# Side-chain changes at a nanobody interface with ClpS

The nanobody covered a mostly helical surface of ClpS, the ATP-dependent Clp protease adapter protein, from Moraxellaceae. One target helix supplied most of the site, presenting a glycine and several hydrophobic side chains alongside a glutamate and an aspartate. All structures and effects on binding described here came from computation rather than experiment.

Target sequence: MTNTKMHFLPTFKILPMLPCCHLDNDNEQDTDLLLAPELKTEEPQYFAVVLYNDDYTPMGFVVEVLMDCFQMPMVKALEVMLAVHREGRGVAGVYSRDIAETKSWAVNTAARKAGYPLLALVEPC

Starting nanobody sequence: QVQLVESGGGLVQAGGSLRLSCAASGSALGLLTMGWYRQAPGKQRELVAAIDVLGEIEYADSVKGRFTLSRDNAKNTVYLQMNSLKPEDTAVYYCNVGVIREYWGQGTQVTVSS

A model of the two together, with the target as the first chain:
């Protein structure tokens, strides 16, 4: 139903990785459409925001991003940051398209302002 | 919404000391990077010292050994102890908080006279 407030979103390349769909944490959950009696969606409804490792972004910056932008408690933010460091990537959260793109944009904007190459991408689930 | 209360600036003779404090308060406040920048007349604003959410502290080279940053997590307050002050330290000092949404204090004047 309804409530997409997206209108025009930046385009990101979607990587062919598969693991993004199993996070259970969606804080902006709302439910659901009026267009037809049996409403079916033909496109992914959920998108992961995925952070990618690099050698230059400080660990404290990543932890703060996860706590502030993705509403993680410190223990969870540390776990995700370590997963990004160890595995090259980690899922920060799963959201509707509009929310995922807004959060990805916020992370990338803050990183570039601080001079860091940290990358957040939106990947369909 | 975050509010910052800065204090501790003033006039001091070279060789003296000052201690700045910045208390952050707000309805959704968690741990954030906190620190101090300064701006002298005609110069760009520069980092003085900052402490991140993991407790790692960065200092500008010009202040290492003379300034000490500390944080009281329970009060969301950061302190800058400034020792062995020089006239070159004269500037408006600004508290800075956060990396996603940045918050800035109004600034406090530090003036070091010879």
């Amino acid at each position: 139903m309804t409530n997409t407030k997206m209108h025009f979103l930046p385009t990101f390349k979607i990587l062919p990785m598969l693991p993004c769909c199993h996070l259970d944490n969606d804080n902006e959950q709302d439910t659901d459409l009026l267009l037809a009696p049996e409403l079916k969606t033909e496109e992914p409804q959920y998108f992961a925001v995925v952070l990618y490792n690099d050698d230059y972004t400080p660990m404290g910056f990543v932890v703060e991003v996860l706590m502030d932008c993705f509403q993680m408690p410190m223990v969870k933010a540390l776990e995700v940051m370590l997963a990004v460091h160890r595995e090259g990537r980690g899922v920060a959260g799963v959201y509707s398209r509009d929310i995922a793109e807004t959060k990805s944009w916020a992370v990338n904007t803050a990183a570039r302002k601080a001079g860091y190459p940290l990358l957040a991408l939106v990947e369909p689930c | 919404q975050v509010q910052l209360v800065e204090s501790g600036g003033g006039l001091v003779q070279a060789g003296g000391s000052l201690r700045l404090s910045c208390a952050a308060s707000g309805s959704a406040l968690g741990l954030l990077t906190m620190g101090w920048y300064r701006q002298a007349p005609g110069k760009q604003r520069e980092l003085v010292a900052a402490i991140d959410v993991l407790g790692e502290i960065e200092y500008a080279d010009s202040v290492k050994g003379r300034f000490t940053l500390s944080r009281d997590n329970a009060k969301n307050t950061v302190y800058l102890q400034m020792n062995s002050l020089k006239p070159e330290d004269t500037a408006v000092y600004y508290c800075n908080v956060g990396v996603i949404r940045e918050y800035w204090g109004q600034g406090t004047q530090v003036t070091v006279s010879s």

Residues are numbered sequentially along each chain, not by an antibody scheme. In the starting model, target Glu64 accepted hydrogen bonds from binder Thr33 in CDR1 and from the backbone of Val99 in CDR3. CDR2 lay over target Gly60 and Val63, while CDR3 reached target Val65, Cys69 and Lys113. Each trial changed the working design, meaning the best binder so far, and was compared with it.

## The CDR loops along the central helix

The first trial combined L32V/D52P. Binder Leu32 in CDR1 had rested against target Glu64, and Asp52 in CDR2 had grazed target Gly60. The modelled interface deteriorated sharply, and the pair was dropped. The variant could not be placed reliably on the target. Proline may have distorted CDR2, but its effect could not be separated from that of the shorter valine.

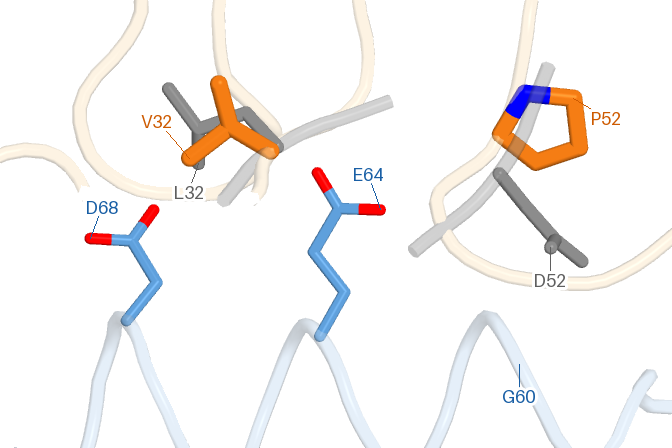
L32V/D52P near target Gly60, Glu64 and Asp68, with old side chains gray, new ones orange and target residues blue. Each close-up shows one of several predicted models, with close polar atoms joined by dashes; some don't hold up in repeat predictions, and the text doesn't count them.

L54Y replaced the CDR2 leucine that lay against target Met59, Gly60 and Val63. This change was predicted to impair binding severely. No dependable binding arrangement emerged, possibly because the long, rigid phenol fitted poorly where leucine had sat close to the helix.

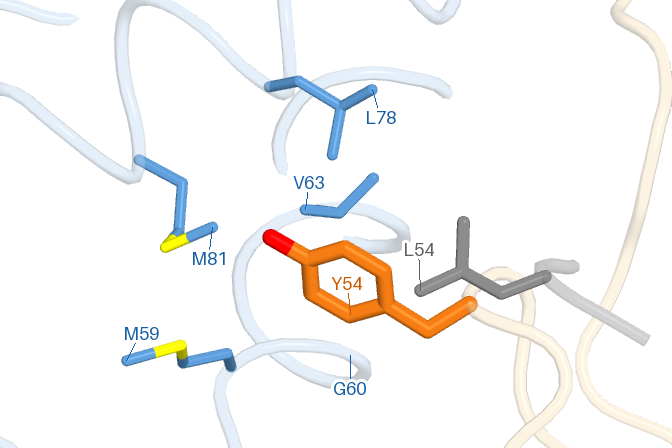
L54Y beside target Met59, Gly60, Val63, Leu78 and Met81.

L54T/I100V changed the same leucine together with Ile100 in CDR3, which had contacted target Val65, Asp68 and Cys69. Predicted binding was essentially unchanged, and the starting design was retained. Val100 kept the isoleucine's partners, whereas Thr54 only brushed target Gly60 and Val63. Packing was also lost between binder Leu32 and target Glu64, and between binder Val53 and target Gly60. Smaller, branched side chains appeared tolerable, at least together.

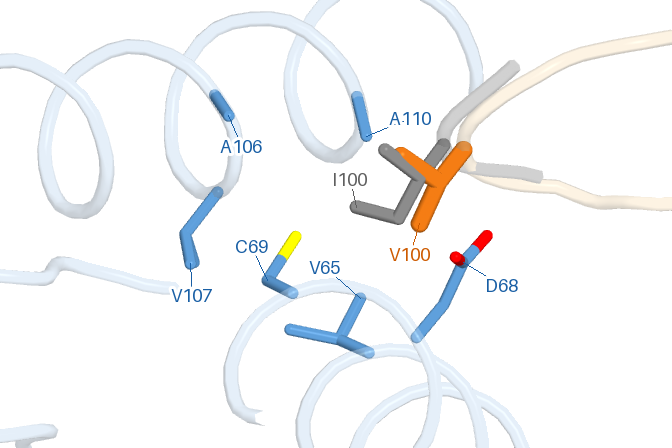
I100V among target Val65, Asp68, Cys69 and Ala110.

L54N put an amide in place of the leucine facing target Met59, Gly60 and Val63. It was expected to hurt binding greatly, and the model gave no trustworthy placement. Asparagine approaches leucine in size but lacks even the methyl group of threonine, so this patch may require some nonpolar surface.

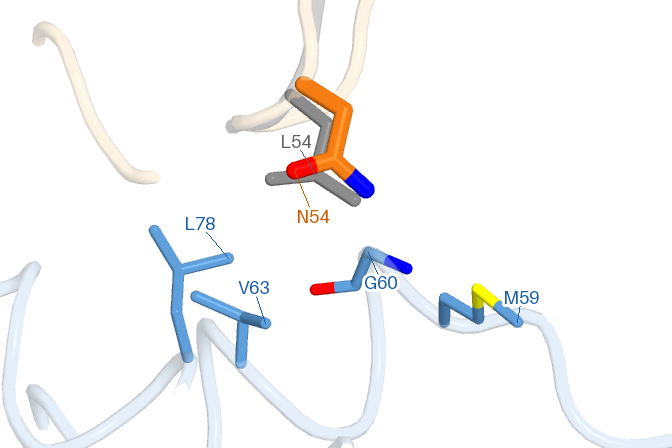
L54N laid onto the earlier design's pose, near target Met59, Gly60, Val63 and Leu78.

L32N/L54M/I100H/R101K involved all three loops. Leu32 had touched target Glu64, Leu54 the patch around target Gly60, and Ile100 the patch around target Val65, while Arg101 had skimmed target Asp68. The modelled interface deteriorated greatly, leaving the new contacts uncertain. Polar replacements for Leu32 and Ile100 may have cost hydrophobic packing, although no single change could be blamed.

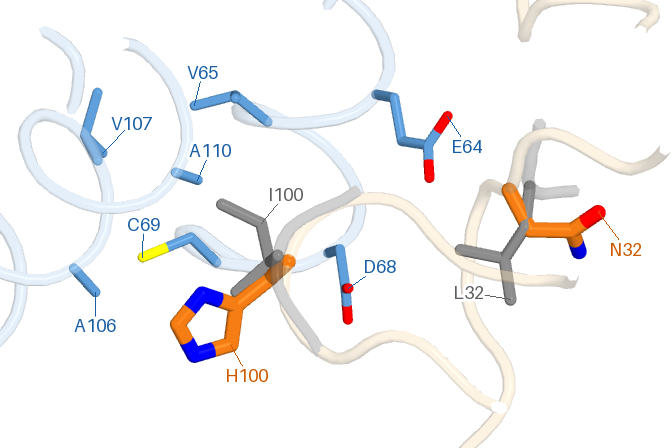
I100H and L32N laid onto the earlier design's pose, near target Glu64, Val65, Asp68 and Cys69.

Within CDR3, I100Y/E102A enlarged the side chain facing target Val65, Asp68 and Cys69 and removed the glutamate paired with target Lys113. The combination was predicted to impair binding. The binder shifted, with Tyr100 reaching target Phe61 and Ala110 and hydrogen-bonding to Asp68 and, through its backbone, Glu64. Binder Arg101 gained a salt bridge to target Asp68, but the Lys113 bridge disappeared, as did the hydrogen bonds from binder Thr33 to target Glu64. Those losses probably outweighed the gains.

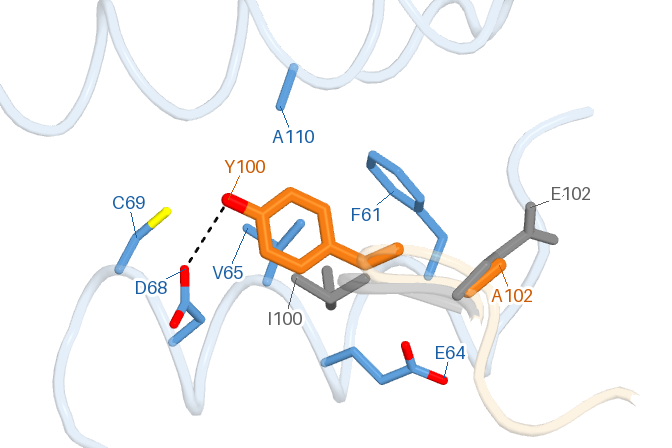
I100Y/E102A with the old binder laid onto the new pose, near target Phe61, Glu64, Val65 and Asp68.

T33N/D52E/G98S/I100F altered Thr33, the hydrogen-bond partner of target Glu64, and Ile100, beside target Val65. It also replaced Asp52 and Gly98, which had lightly touched target Gly60 and Glu64, respectively. A large loss of binding was predicted, and the binder's position was unresolved. Disturbed hydrogen bonding and crowding in CDR3 were both plausible causes.

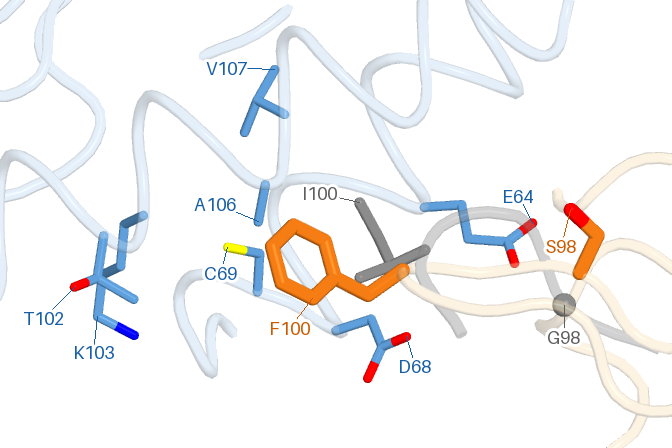
I100F and G98S laid onto the earlier design's pose, near target Glu64, Asp68, Cys69 and Ala106.

## The rim and the contacts around Glu64

E58T changed a CDR2 glutamate that had no persistent contact with the target. The modelled interface improved, and this variant became the working design. Thr58 made no persistent contact either, so direct interactions did not explain the gain. Removing a negative charge near an acidic target helix was one possible reason.

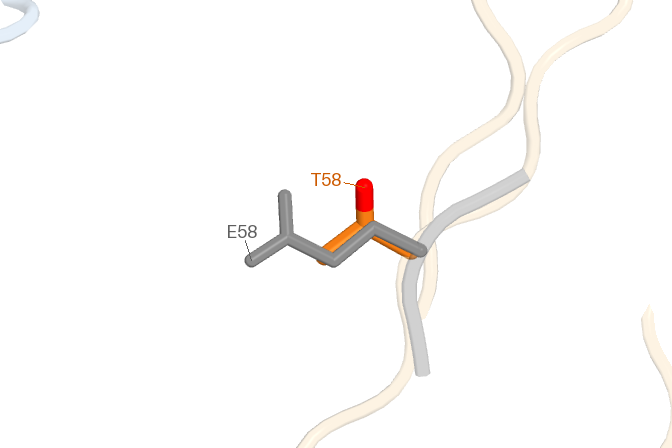
E58T, with no target residue close enough to be drawn.

In L31I/L32Y/L54I/R101N, the outgoing Leu31 had grazed target Met67 and Met74, and Arg101 had grazed target Asp68. Leu32 had rested on target Glu64, and Leu54 on target Met59, Gly60 and Val63. The set was expected to hurt binding and was discarded. Ile54 preserved the leucine's contacts, and binder Asp52 settled against target Gly60. However, Ile31 and Asn101 lacked lasting contacts, and Tyr32 only skimmed target Glu64 and Asp68, suggesting a looser rim.

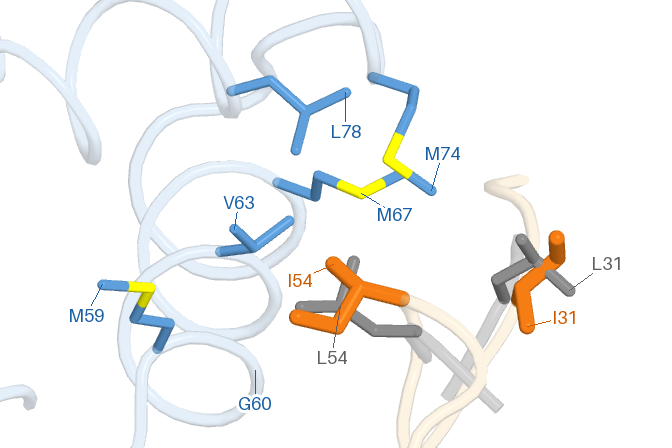
L54I and L31I near target Met59, Gly60, Val63, Met67 and Met74.

L31Y alone placed an aromatic ring where leucine had lightly touched target Met67 and Met74. The modelled interface deteriorated. Tyr31 lay against Met67, but binder Leu54 lost its packing with target Val63. In this sequence, accommodating the ring in CDR1 may have come at the expense of CDR2.

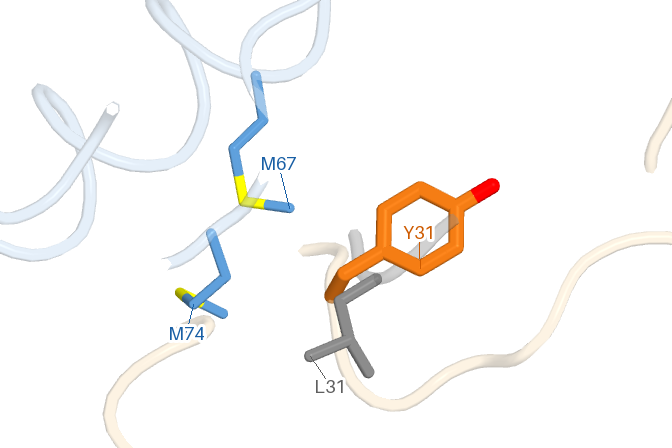
L31Y beside target Met67 and Met74.

T33I/D52E/V53R/L54F replaced the threonine bonded to target Glu64 and the CDR2 stretch covering target Met59, Gly60, Val63 and Glu64. These changes were predicted to impair binding severely. In a shifted pose, Ile33 met target Phe61, Glu52 reached target Pro58, Arg53 formed a salt bridge with target Glu64, and Phe54 extended to target Leu78. Yet Glu64 lost its hydrogen bonds from binder positions 33 and 99, and binder Ile100 left target Val65. The new contacts apparently could not replace that arrangement.

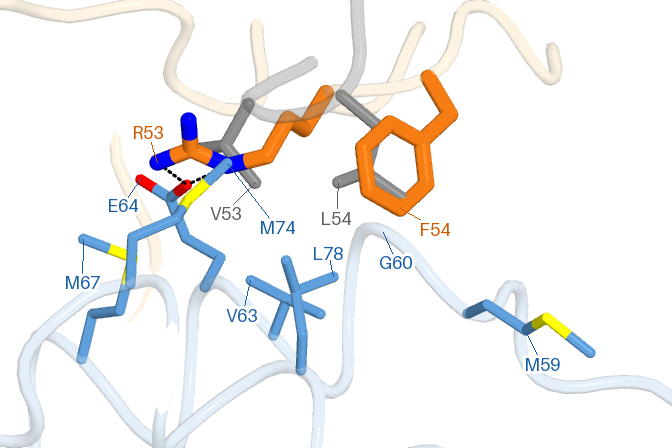
L54F and V53R near target Met59, Val63, Glu64, Met74 and Leu78.

V99R/E102A changed the valine lying against target Phe61 and Glu64, along with the salt-bridge partner of target Lys113. The pair was expected to hurt binding. Arg99 retained the valine's packing and backbone hydrogen bond, and binder Ile100 gained target Phe61 and Ala110. The salt bridge was lost, however, as was packing between binder Leu54 and target Val63. Both trials containing E102A thus suggested that the bridge mattered, though neither isolated it.

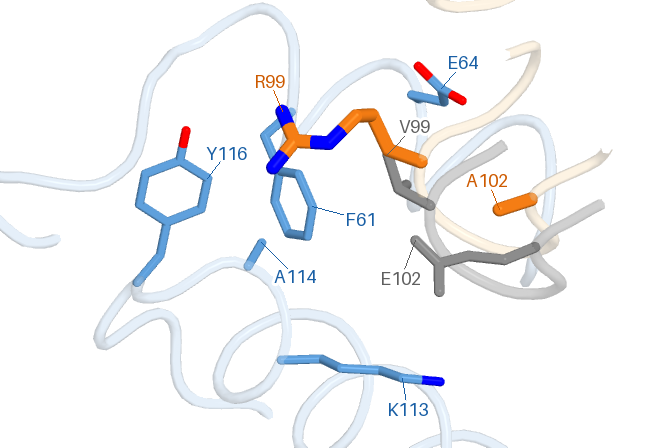
V99R/E102A near target Phe61, Glu64, Lys113 and Tyr116.

## The methionine patch, Asp68 and Gly60

G30Q/L31Y/L32K/I100V combined changes in CDR1 and CDR3. Gly30 had made no lasting contact, Leu31 had brushed target Met67 and Met74, Leu32 had touched target Glu64, and Ile100 had lain against target Val65 and Cys69. The combination was predicted to improve binding, and all four changes joined E58T in the working design.

Lys32 formed a salt bridge with target Asp68, and Tyr31 lay against both methionines, whose flexible, sulfur-containing side chains suit aromatic rings. Val100 contacted target Val65, Asp68 and Cys69, binder Val53 gained target Met67, and Gln30 remained free. Because L31Y alone had been unfavorable, the accompanying changes evidently mattered. The new charge pair was a plausible contributor but was not tested alone.

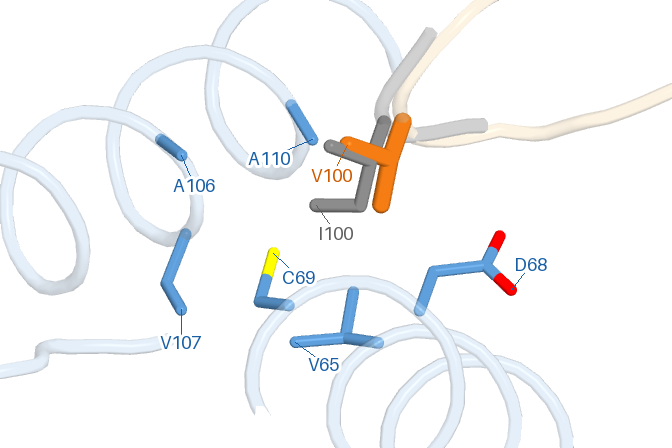
I100V beside target Val65, Asp68, Cys69 and Val107.

L29V/D52N shortened a CDR1 leucine without a stable target partner and neutralized the aspartate grazing target Gly60. The modelled interface improved, and both changes were carried forward. Asn52 settled against Gly60, whose backbone gained a hydrogen bond with binder Glu56. Binder Val53 exchanged its contacts with target Glu64 and Met67 for Met74. A neutral amide may be easier than a carboxylate to bury against the helix, although a contribution from Val29 could not be excluded.

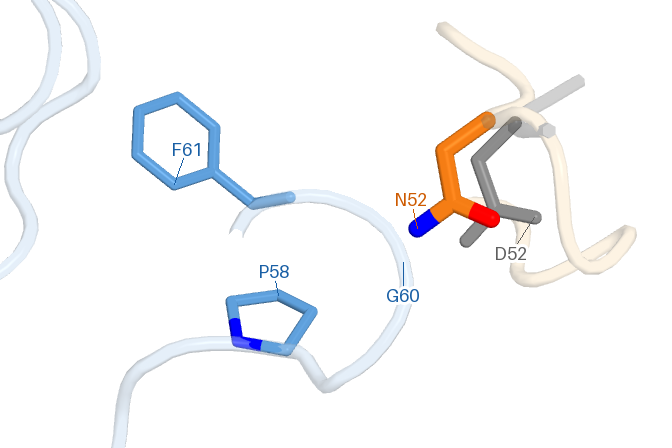
D52N beside target Pro58, Gly60 and Phe61.

Y31R/K32R/E56L/T58H replaced the ring on target Met67 and Met74, the lysine paired with target Asp68, the glutamate bonded to target Gly60, and the threonine now skimming target Tyr116. Together they were expected to hurt binding greatly. The binder moved, and although Arg32 maintained the salt bridge, Arg31 kept only Met74, and Leu56 and His58 had no stable partners. Binder Asn52 also lost its packing with target Gly60, as did Val100 with target Cys69. Losing the ring and the Glu56 hydrogen bond may have unseated the loops.

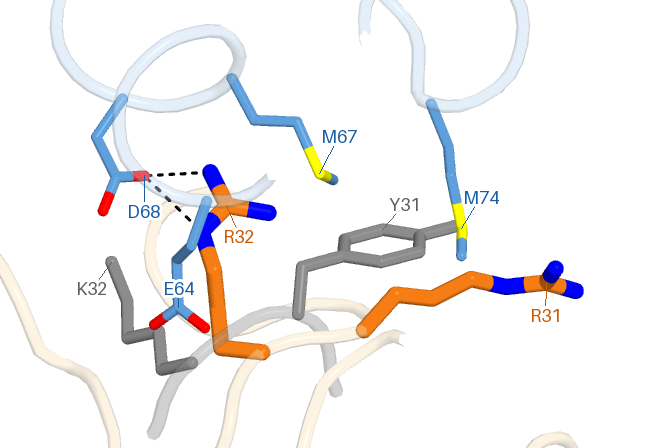
K32R and Y31R near target Glu64, Met67, Asp68 and Met74.

Y31F removed the hydroxyl from the ring resting on target Met67 and Met74. The modelled interface held about level, and tyrosine was retained. Phe31 touched the same methionines, suggesting that the hydroxyl contributed little.

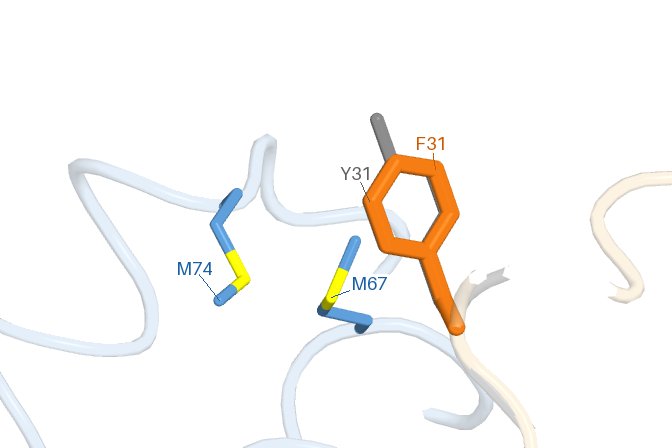
Y31F beside target Met67 and Met74.

## The interface as a whole

The best design overall carried L29V/G30Q/L31Y/L32K/D52N/E58T/I100V. It was predicted to bind far better than the starting nanobody, and its interface was modelled with confidence.

Final nanobody sequence: QVQLVESGGGLVQAGGSLRLSCAASGSAVQYKTMGWYRQAPGKQRELVAAINVLGEITYADSVKGRFTLSRDNAKNTVYLQMNSLKPEDTAVYYCNVGVVREYWGQGTQVTVSS

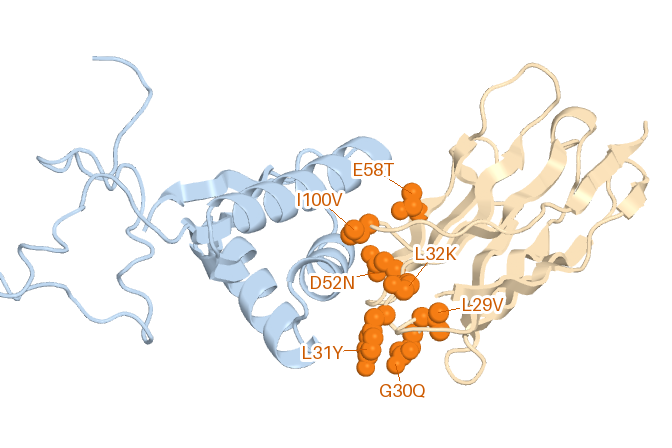
The final complex, with the target pale blue, the binder pale orange and side chains that differ from the start as orange spheres.

The predictions favored a binder that held target Glu64 with hydrogen bonds from Thr33 and the Val99 backbone, flanked by compact hydrophobic side chains. Binder Val53 and Leu54 covered the region around target Gly60, Val99 met target Phe61, and valine or isoleucine at position 100 fitted target Val65 and Cys69.

Around this core, the favored design paired a positive side chain at binder position 32 with target Asp68, and a negative one at 102 with target Lys113. It placed neutral Asn52 and hydrogen-bonding Glu56 at target Gly60, with threonine preferred to glutamate at binder position 58. An aromatic ring at position 31 suited target Met67 and Met74, but was favored only alongside other changes. Most of these preferences were inferred from combined changes.

The predictions argued against tyrosine or asparagine at binder position 54 and, less directly, against rings at position 100 or removal of Glu102. They also disfavored designs that gained new contacts while giving up the original hydrogen bonds to target Glu64.